The surface this nanobody covers is a largely helical patch on a bacterial protein from Coriobacteriia that contains a resolvase/invertase-type recombinase catalytic domain. Aromatic and aliphatic side chains lie there among arginines. All structures and outcomes here are computed, so every change in binding is a prediction and none is a measurement.

The target sequence: MRAEGRALRAAIYASASNWAPLTRPDVPLAEQSRRCREAIDADPTLRRAATYRNRYANGEAGDYRRLVEDAVNRRFDCLVVCGGNRLGPSERAAFFLVGRFLAPAGFRVVDVAEGWDTEASGGRAYAFHLRGMSRTERRAERRSEDGAQEQED

The starting nanobody: EVQLQASGGGFVQPGGSLRLSCAASGYTSDTILYGWFRQAPGKEREFVSAIFPLFFDLTYYADSVKGRFTISRDNSKNTVYLQMNSLRAEDTATYYCAPGRYFNIGNLFESFKYWGQGTQVTVSS

Modelled complex:
């Protein structure tokens, strides 16, 4: 049996920044936070410890700087987000945050939008997924544009 | 590879100020941070400050310079600055800037590999 009181301190990050849209309309911050809280509360290995928010879609940081500083200082053990597209201002930033910082440093990352948990998948698999999100989105957009162009004829 | 060139050093009295500049050339998409380091004669190189453009210009400072030094950057000029205020004799050193490709929490020096020429800062009465 796992020792009681060893639940991972889970931090929530909700962000209006969205470099690879998953839904239309975009998920509001309150709903992102609610979904993350539900996932934490449903998992006995996690406890809620902090919430970070960025209400800005225009590249301003909101709480993102404090999130990274608190990660450096080990103020939490697990990061919970409603989509990898929230992790920083771009695909490149999200990939580096997870692949070059959080995962190598032993942080767990849970993405409640796409059903990722790095405890199950490993950090490298999720980081590669993040790196591919822009490419997949661009390919889907090209096929939609190509189909519309063909129908015009 | 990325080459960084530090400039703006000089002679200054204690309590004075200087602004160092670090111009990047050959920038690559792999650079995630820029750092300032310094080395006094007979001493090992030490971390001074870092900035993370990819993370909303998040900054870090060595304890010895917190509150006195400010790192910043100018996106239009691809230049990083170190504003040094309230200078002390112990700040006398050659100052270097370097790009970083990887953030290693345990050893910031491993994040920085390609050092340019430094610029001398001398703080003396």
């Amino acid at each position: 049996m796992r020792a009681e009181g060893r639940a991972l301190r889970a931090a929530i990050y909700a962000s209006a920044s969205n470099w690879a849209p998953l839904t239309r309309p975009d998920v509001p911050l309150a709903e992102q936070s609610r979904r993350c809280r539900e996932a934490i509360d449903a998992d006995p290995t996690l406890r809620r410890a902090a919430t970070y928010r960025n209400r800005y879609a225009n590249g301003e940081a909101g709480d993102y700087r404090r999130l990274v500083e608190d990660a450096v200082n080990r103020r939490f053990d697990c990061l919970v987000v409603c989509g990898g597209n929230r992790l920083g201002p771009s695909e490149r930033a999200a990939f580096f945050l997870v692949g070059r910082f959080l995962a190598p440093a032993g942080f767990r990352v849970v993405d409640v939008a796409e059903g990722w948990d790095t405890e199950a998948s490993g950090g490298r698999a999720y980081a590669f997924h993040l790196r591919g999100m822009s490419r997949t989105e661009r390919r889907a957009e090209r096929r939609s544009e190509d189909g519309a162009q063909e129908q015009e004829d | 590879e990325v080459q960084l060139q530090a400039s703006g050093g000089g002679f200054v009295q204690p309590g004075g100020s200087l602004r160092l500049s670090c111009a990047a050339s050959g920038y690559t998409s792999d650079t995630i941070l820029y750092g300032w380091f310094r080395q006094a004669p007979g001493k090992e190189r030490e971390f001074v400050s870092a900035i993370f453009p990819l993370f909303f210009d998040l900054t870090y400072y060595a304890d010895s310079v917190k509150g006195r030094f400010t790192i910043s950057r100018d996106n239009s000029k691809n230049t990083v600055y170190l504003q040094m205020n309230s200078l002390r004799a112990e700040d006398t050193a050659t100052y270097y800037c370097a790009p970083g490709r990887y953030f290693n929490i345990g050893n910031l020096f491993e994040s920085f590999k390609y050092w340019g020429q430094g610029t001398q800062v001398t703080v003396s009465s």

Numbering runs sequentially along each chain, without an antibody scheme. Initially, the binder's CDR1 loop meets target R92 and F96, CDR2 spreads over target Y64, R65, V68, F96 and L97, and CDR3 reaches target V72, R100 and F101. Replacements are always in the binder, and each candidate is compared with the working design, the best so far.

The first candidate makes L54I and F56Y in CDR2. L54 lies against target R92 and F96, while F56 covers target G59 to A61, Y64, R65 and P89. The pair is predicted to be advantageous and is kept. I54 adds target A93, and Y56 retains the old ring's partners. A snugger fit may contribute, but neither replacement can be credited separately.

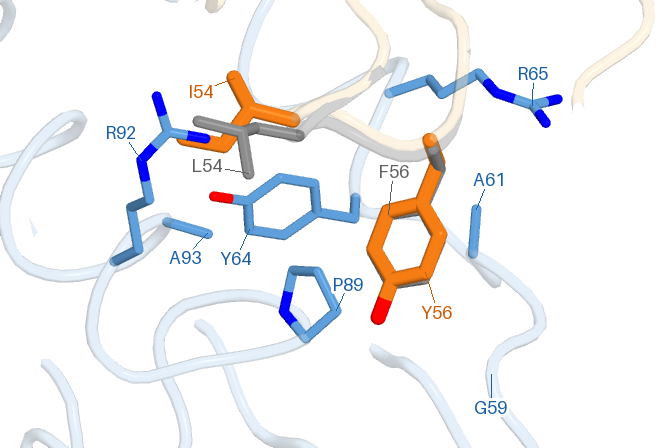
L54I and F56Y beside target Y64, R65, R92 and A93, with old side chains gray, new ones orange and target residues blue. The close-ups each come from a single predicted structure, whose polar contacts are dashed; the discussion ignores those that don't recur across predictions.

P53D and I54L alter a CDR2 proline with no steady contact and the isoleucine touching target R92, A93 and F96. This candidate ranks worse and is dropped. It cannot be placed reliably on the target. Since leucine served at the start, the aspartate is the likelier cause, perhaps through its charge.

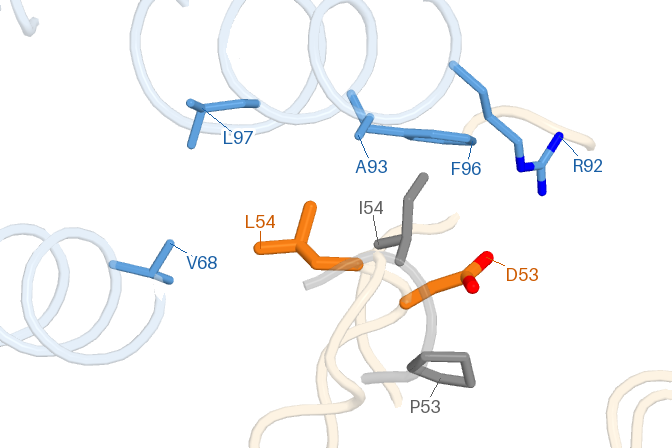
P53D and I54L near target R92, A93 and F96.

Next come I32V, I54E and F55M. I32, in CDR1, touches target F96, I54 meets target R92, A93 and F96, and F55 rests against target Y64, V68 and L97. The result is a predicted gain, and all three enter the working design. E54 forms a salt bridge with target R92, V32 also reaches target R100, and M55 keeps target Y64 and L97. Binder F103 gains a backbone-to-backbone hydrogen bond with target R100. Charge pairing plausibly helps, though it is not isolated.

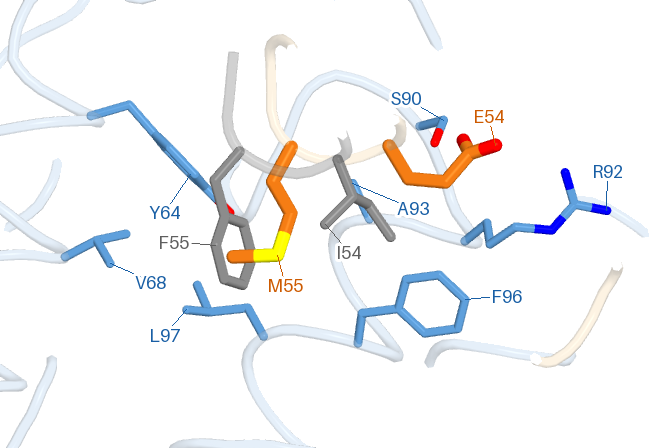
I54E and F55M among target Y64, R92, F96 and L97.

E54L and M55G exchange the glutamate paired with target R92 and the methionine lying against target Y64 and L97. A large predicted loss follows, with no dependable binding arrangement. Removing a salt bridge and a hydrophobic side chain together may leave this version of the binder poorly anchored.

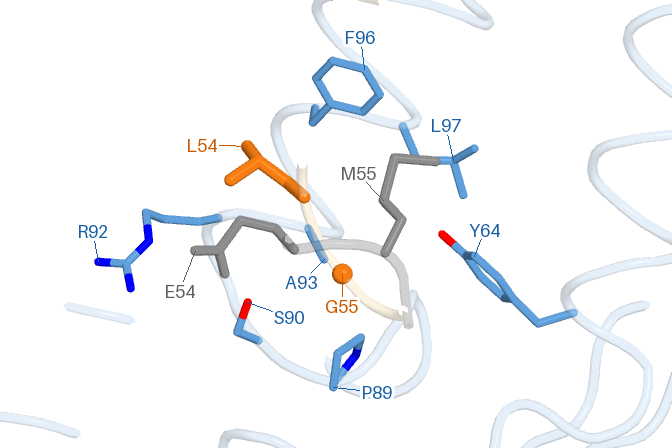
E54L and M55G near target Y64, R92 and L97.

D30S changes a CDR1 residue with a backbone hydrogen bond to target R100, and L58N changes a CDR2 leucine covering target Y64, R65 and V68. Together they are predicted to be very harmful. The binder moves, S30 loses contact and N58 only grazes target R65. A polar amide is probably a poor cover for the valine and tyrosine there.

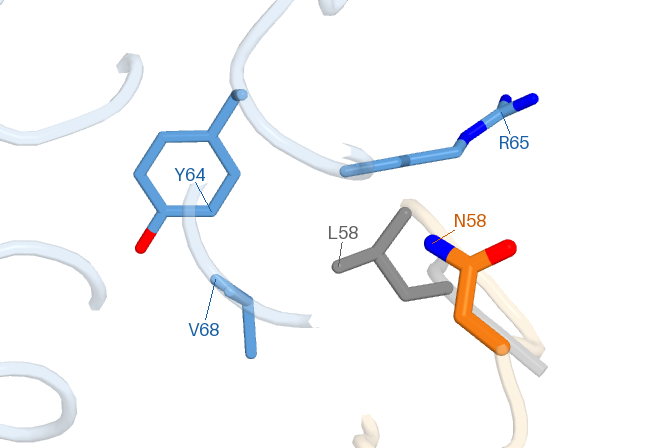
L58N beside target Y64, R65 and V68.

Another candidate combines P53D, at the proline without a steady partner, with E54L, at the salt bridge to target R92. It ranks far worse, and its placement is uncertain. Aspartate at 53 again accompanies a loss, although the missing salt bridge could also be responsible.

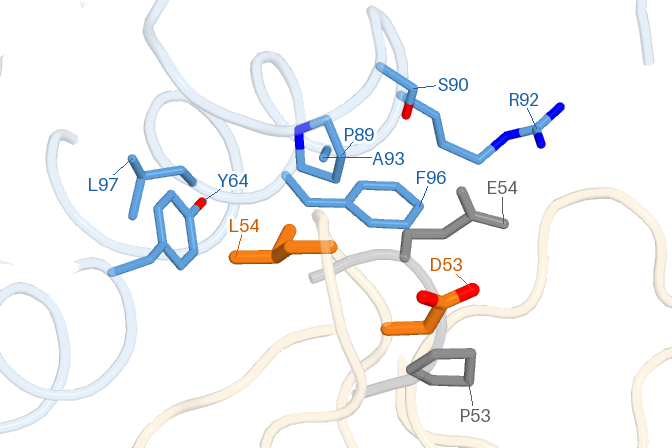
P53D and E54L, overlaid on the earlier pose, near target R92 and F96.

E54L and M55G return, now with I105P in CDR3. The old residues touch target R92 and F96, target Y64 and L97, and target V72 and F101, respectively. This combination is predicted to be helpful and becomes the working design. The binder settles differently: L54 lies among target V68, F96 and L97 with a backbone hydrogen bond to target Y64, while G55 contributes little contact.

Because the same pair fared badly without I105P, the proline makes the difference in this setting. It keeps the isoleucine's partners, so contacts alone do not explain why. It may stiffen CDR3 in a shape that suits the new arrangement.

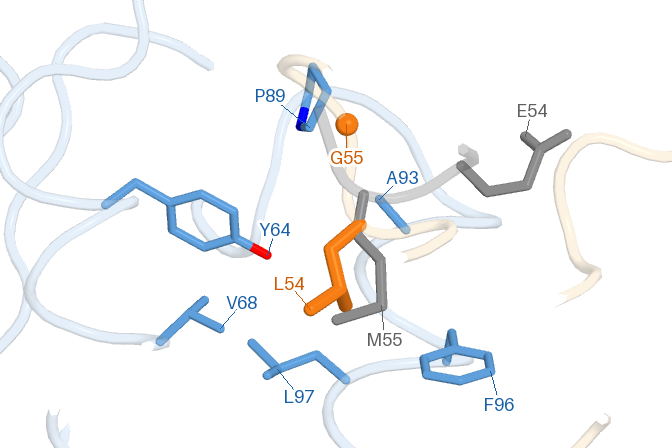
E54L and M55G, with the old binder overlaid on the new pose, among target Y64, V68, F96 and L97.

In CDR3, R101K replaces an arginine that brushes target F96, R100 and E152, and Y102Q replaces a ring against target R100 and P104. Both together are predicted to be tolerated, without an advantage, so the working design stands. K101 remains peripheral and Q102 keeps the tyrosine's partners, suggesting that an aromatic ring is not essential at 102.

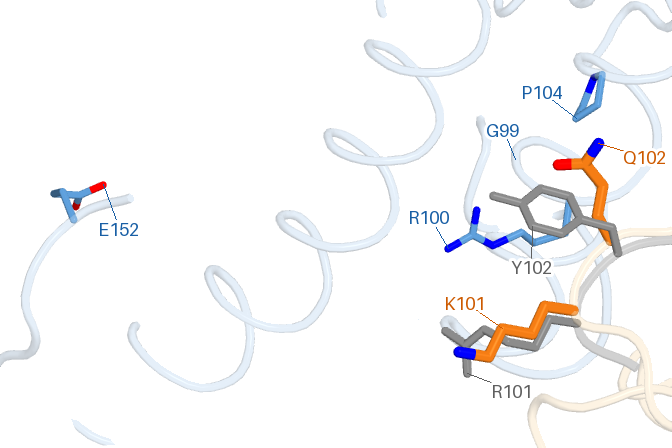
R101K and Y102Q near target R100, P104 and E152.

P53G, Y56T and L58K all fall in CDR2. P53 now touches target F96, Y56 spans target G59 to A61, Y64 and P89, and L58 covers target Y64, R65 and V68. The set is predicted to be severely damaging, and no convincing complex emerges. Likely costs include a looser loop, a lost ring and a positive charge beside target R65.

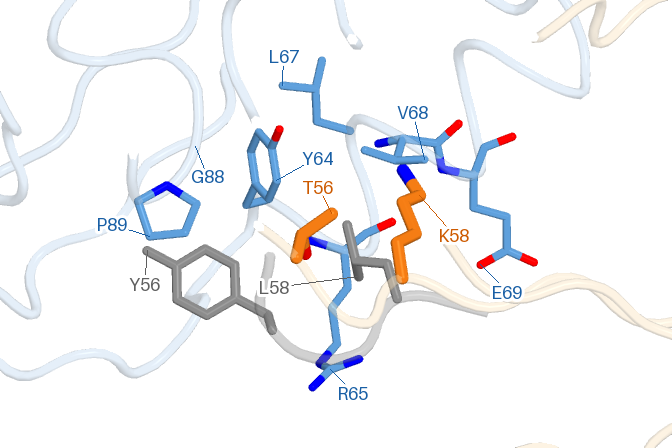
Y56T and L58K, overlaid on the earlier pose, near target Y64, R65 and V68.

P53R, L54F and Y102S replace the proline at target F96, the leucine among target V68, F96 and L97, and the tyrosine at target R100 and P104. This candidate ranks much worse. R53 gains a salt bridge with target D153, but the binder slides, F54 trades target V68 for F101, and S102 scarcely reaches target R100. The larger CDR2 side chains may displace the loop, at a cost the new charge pair cannot repay.

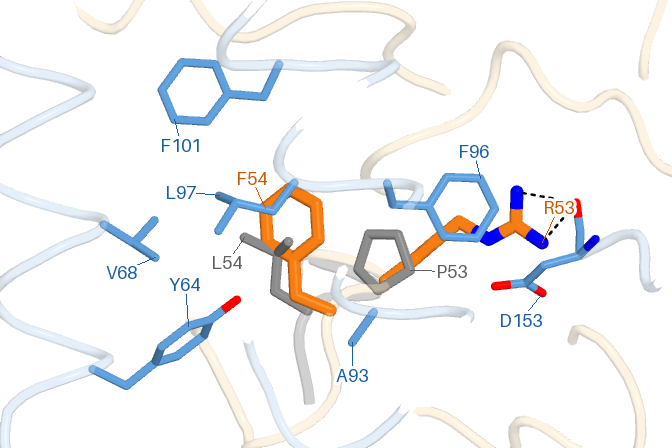
P53R and L54F near target F96, L97, F101 and D153.

Y56W enlarges the ring lying over target G59 to A61, Y64 and P89. It comes with R101S and Y102Q, at residues bordering target R100. The predicted loss is large. W56 adds target G88 and a hydrogen bond to the backbone of target G59, but binder L54 loses target V68 and L97. The bulkier ring may buy contacts at the edge by disturbing the hydrophobic center, though the CDR3 changes could share the blame.

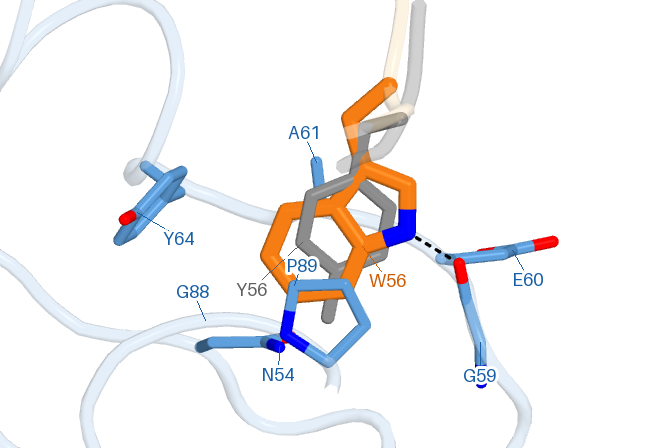
Y56W near target G59, Y64, G88 and P89.

L58V, Y102Q and P105R change residues touching target Y64, R65 and V68, target R100 and P104, and target V72 and F101, respectively. They are predicted to be highly damaging. V58 and Q102 keep some of those partners, whereas R105 keeps none. Losing the proline is a plausible cause, since a flexible, charged chain poorly suits that nonpolar spot.

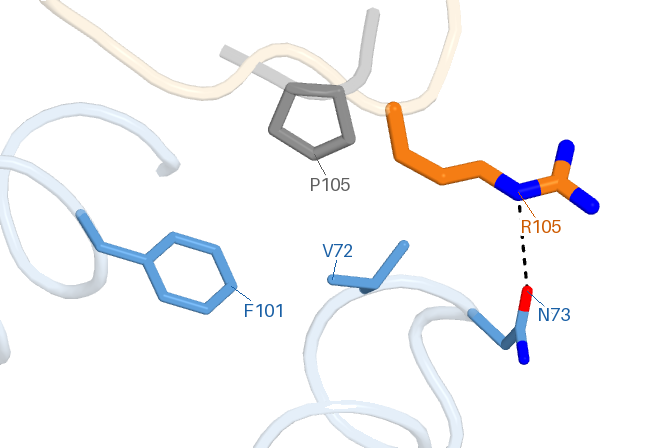
P105R near target V72, N73 and F101.

D30S, L58V and Y102L come next. D30 now forms a salt bridge with target R92, L58 covers target Y64, R65 and V68, and Y102 meets target R100 and P104. The candidate falls far below the working design in the ranking. As the binder shifts, S30 and L102 lose contact, while V58 holds target Y64 and R65. Weakened support from both CDR1 and CDR3 may explain the result.

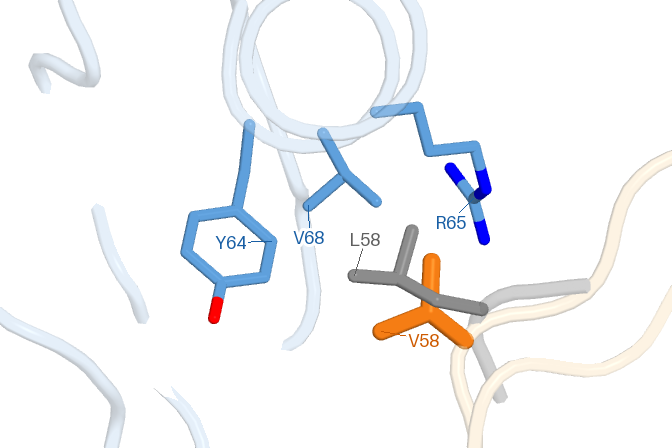
L58V beside target Y64, R65 and V68.

L54I, D57S and L58Y alter the leucine among target V68, F96 and L97, an aspartate grazing target R65, and the leucine over target Y64, R65 and V68. A steep predicted loss results. Y58 hydrogen-bonds to target E69 and S57 gains a backbone bond to target R65, but the binder moves and I54 has no lasting partner. Isoleucine, acceptable earlier, may fit this arrangement less well, or the new ring may pull the loop away.

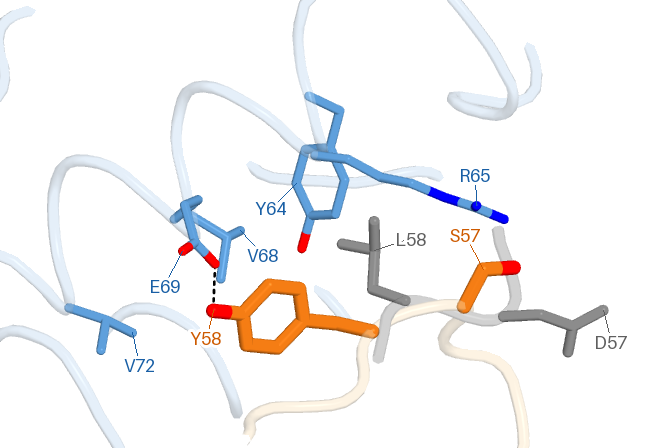
D57S and L58Y near target R65, V68, E69 and V72.

D30S, Y56F and F103H touch all three loops. D30 pairs with target R92, and Y56 covers the region around target Y64. F103 lies against target V72, F96 and F101, bonded through its backbone to target R100. The combination is predicted to be strongly harmful. The binder adopts another orientation, with S30 and H103 disengaged and F56 against target E60, Y64, P89 and A93. Histidine is probably too polar for the phenylalanine's site, although D30S has also featured in other losses.

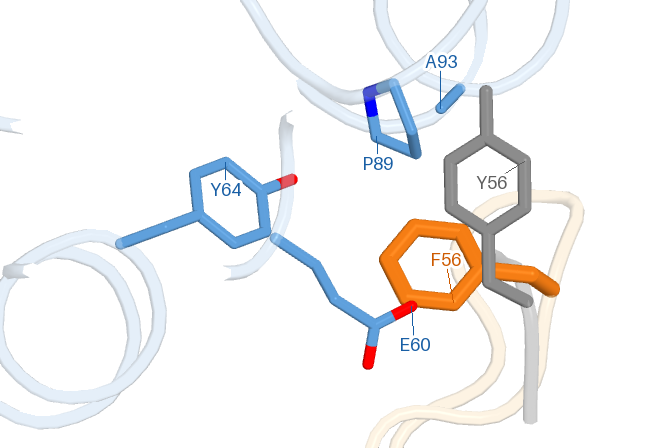
Y56F, with the old binder overlaid on the new pose, near target E60, Y64, P89 and A93.

P53S and L58V replace the proline against target F96 and the leucine over target Y64, R65 and V68. This candidate ranks better, and both replacements are carried forward. S53 only skims target F96 and V58 keeps just target V68, but binder F52 now meets target F96 and F101. Binder Y56 leaves target G59 to A61 and leans on target R65. The two changes may let CDR2 reseat over the aromatic center. Evidently, valine at 58 can work in suitable company.

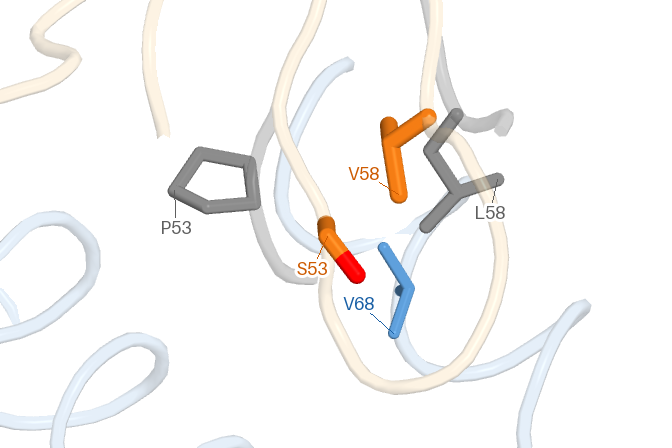
P53S and L58V, with the old binder overlaid on the new pose, near target V68.

L54H changes the leucine among target V68, F96 and L97, and N104S changes a CDR3 residue touching target A105. The pair brings a major predicted loss, and the binder's position becomes uncertain. A polar ring in that hydrophobic site is a likely cause, though N104S is not tested separately.

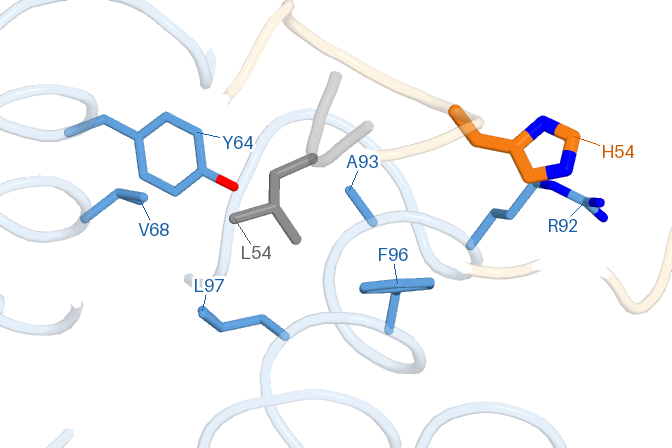
L54H, overlaid on the earlier pose, near target V68, F96 and L97.

L33P, Y56F and R101M replace a CDR1 leucine against target F96, the tyrosine against target Y64 and R65, and an arginine with a backbone hydrogen bond to target R100. The candidate ranks far worse. F56 adds target V68, but P33 loses contact and M101 only brushes target R100. Binder F52 also leaves target F96, and binder L54 loses its bond to target Y64. Proline may distort CDR1 and loosen the packing around target F96.

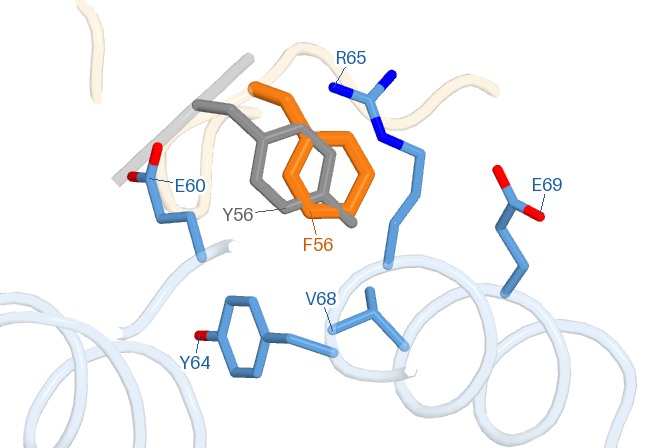
Y56F near target Y64, R65 and V68.

The best design overall is the one produced by P53S and L58V. It ranks far better than the start and has a confidently modelled interface. Its net replacements are I32V, P53S, F55G, F56Y, L58V and I105P, with position 54 back at leucine.

The final sequence: EVQLQASGGGFVQPGGSLRLSCAASGYTSDTVLYGWFRQAPGKEREFVSAIFSLGYDVTYYADSVKGRFTISRDNSKNTVYLQMNSLRAEDTATYYCAPGRYFNPGNLFESFKYWGQGTQVTVSS

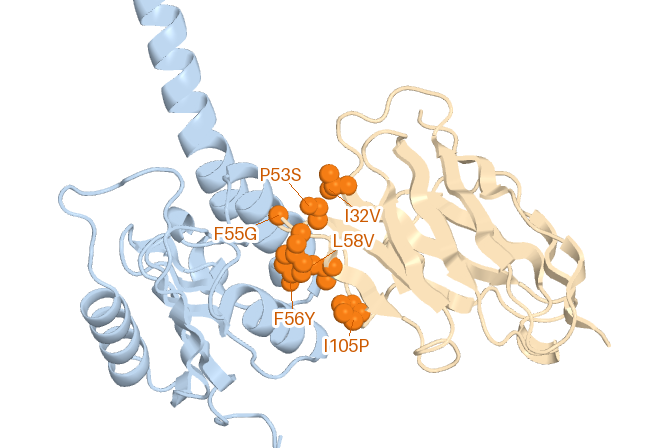
The whole final complex, with the target pale blue, the binder pale orange and side chains that differ from the start as orange spheres.

On this target, the predictions favor hydrophobic cover for V68, V72, F96, L97 and F101. The binder supplies it with aliphatic residues at 32, 33, 54 and 58 and aromatic rings at 52, 60 and 103. Tyrosine at binder 56 suits target Y64 and R65, while backbone hydrogen bonds from binder 54 to target Y64, and from binder 101 and 103 to target R100, secure the edges. The favored loops have serine at 53 and glycine at 55, together with proline at 105.

The predictions argue against charge at binder 53 or 105, rings at 54, polar or bulky side chains at 58, histidine at 103, proline at 33 and giving up D30 or Y56. Most of these warnings come from combined replacements and remain inferences. Above all, the modelled results favor keeping the hydrophobic center seated over adding salt bridges or hydrogen bonds at its rim.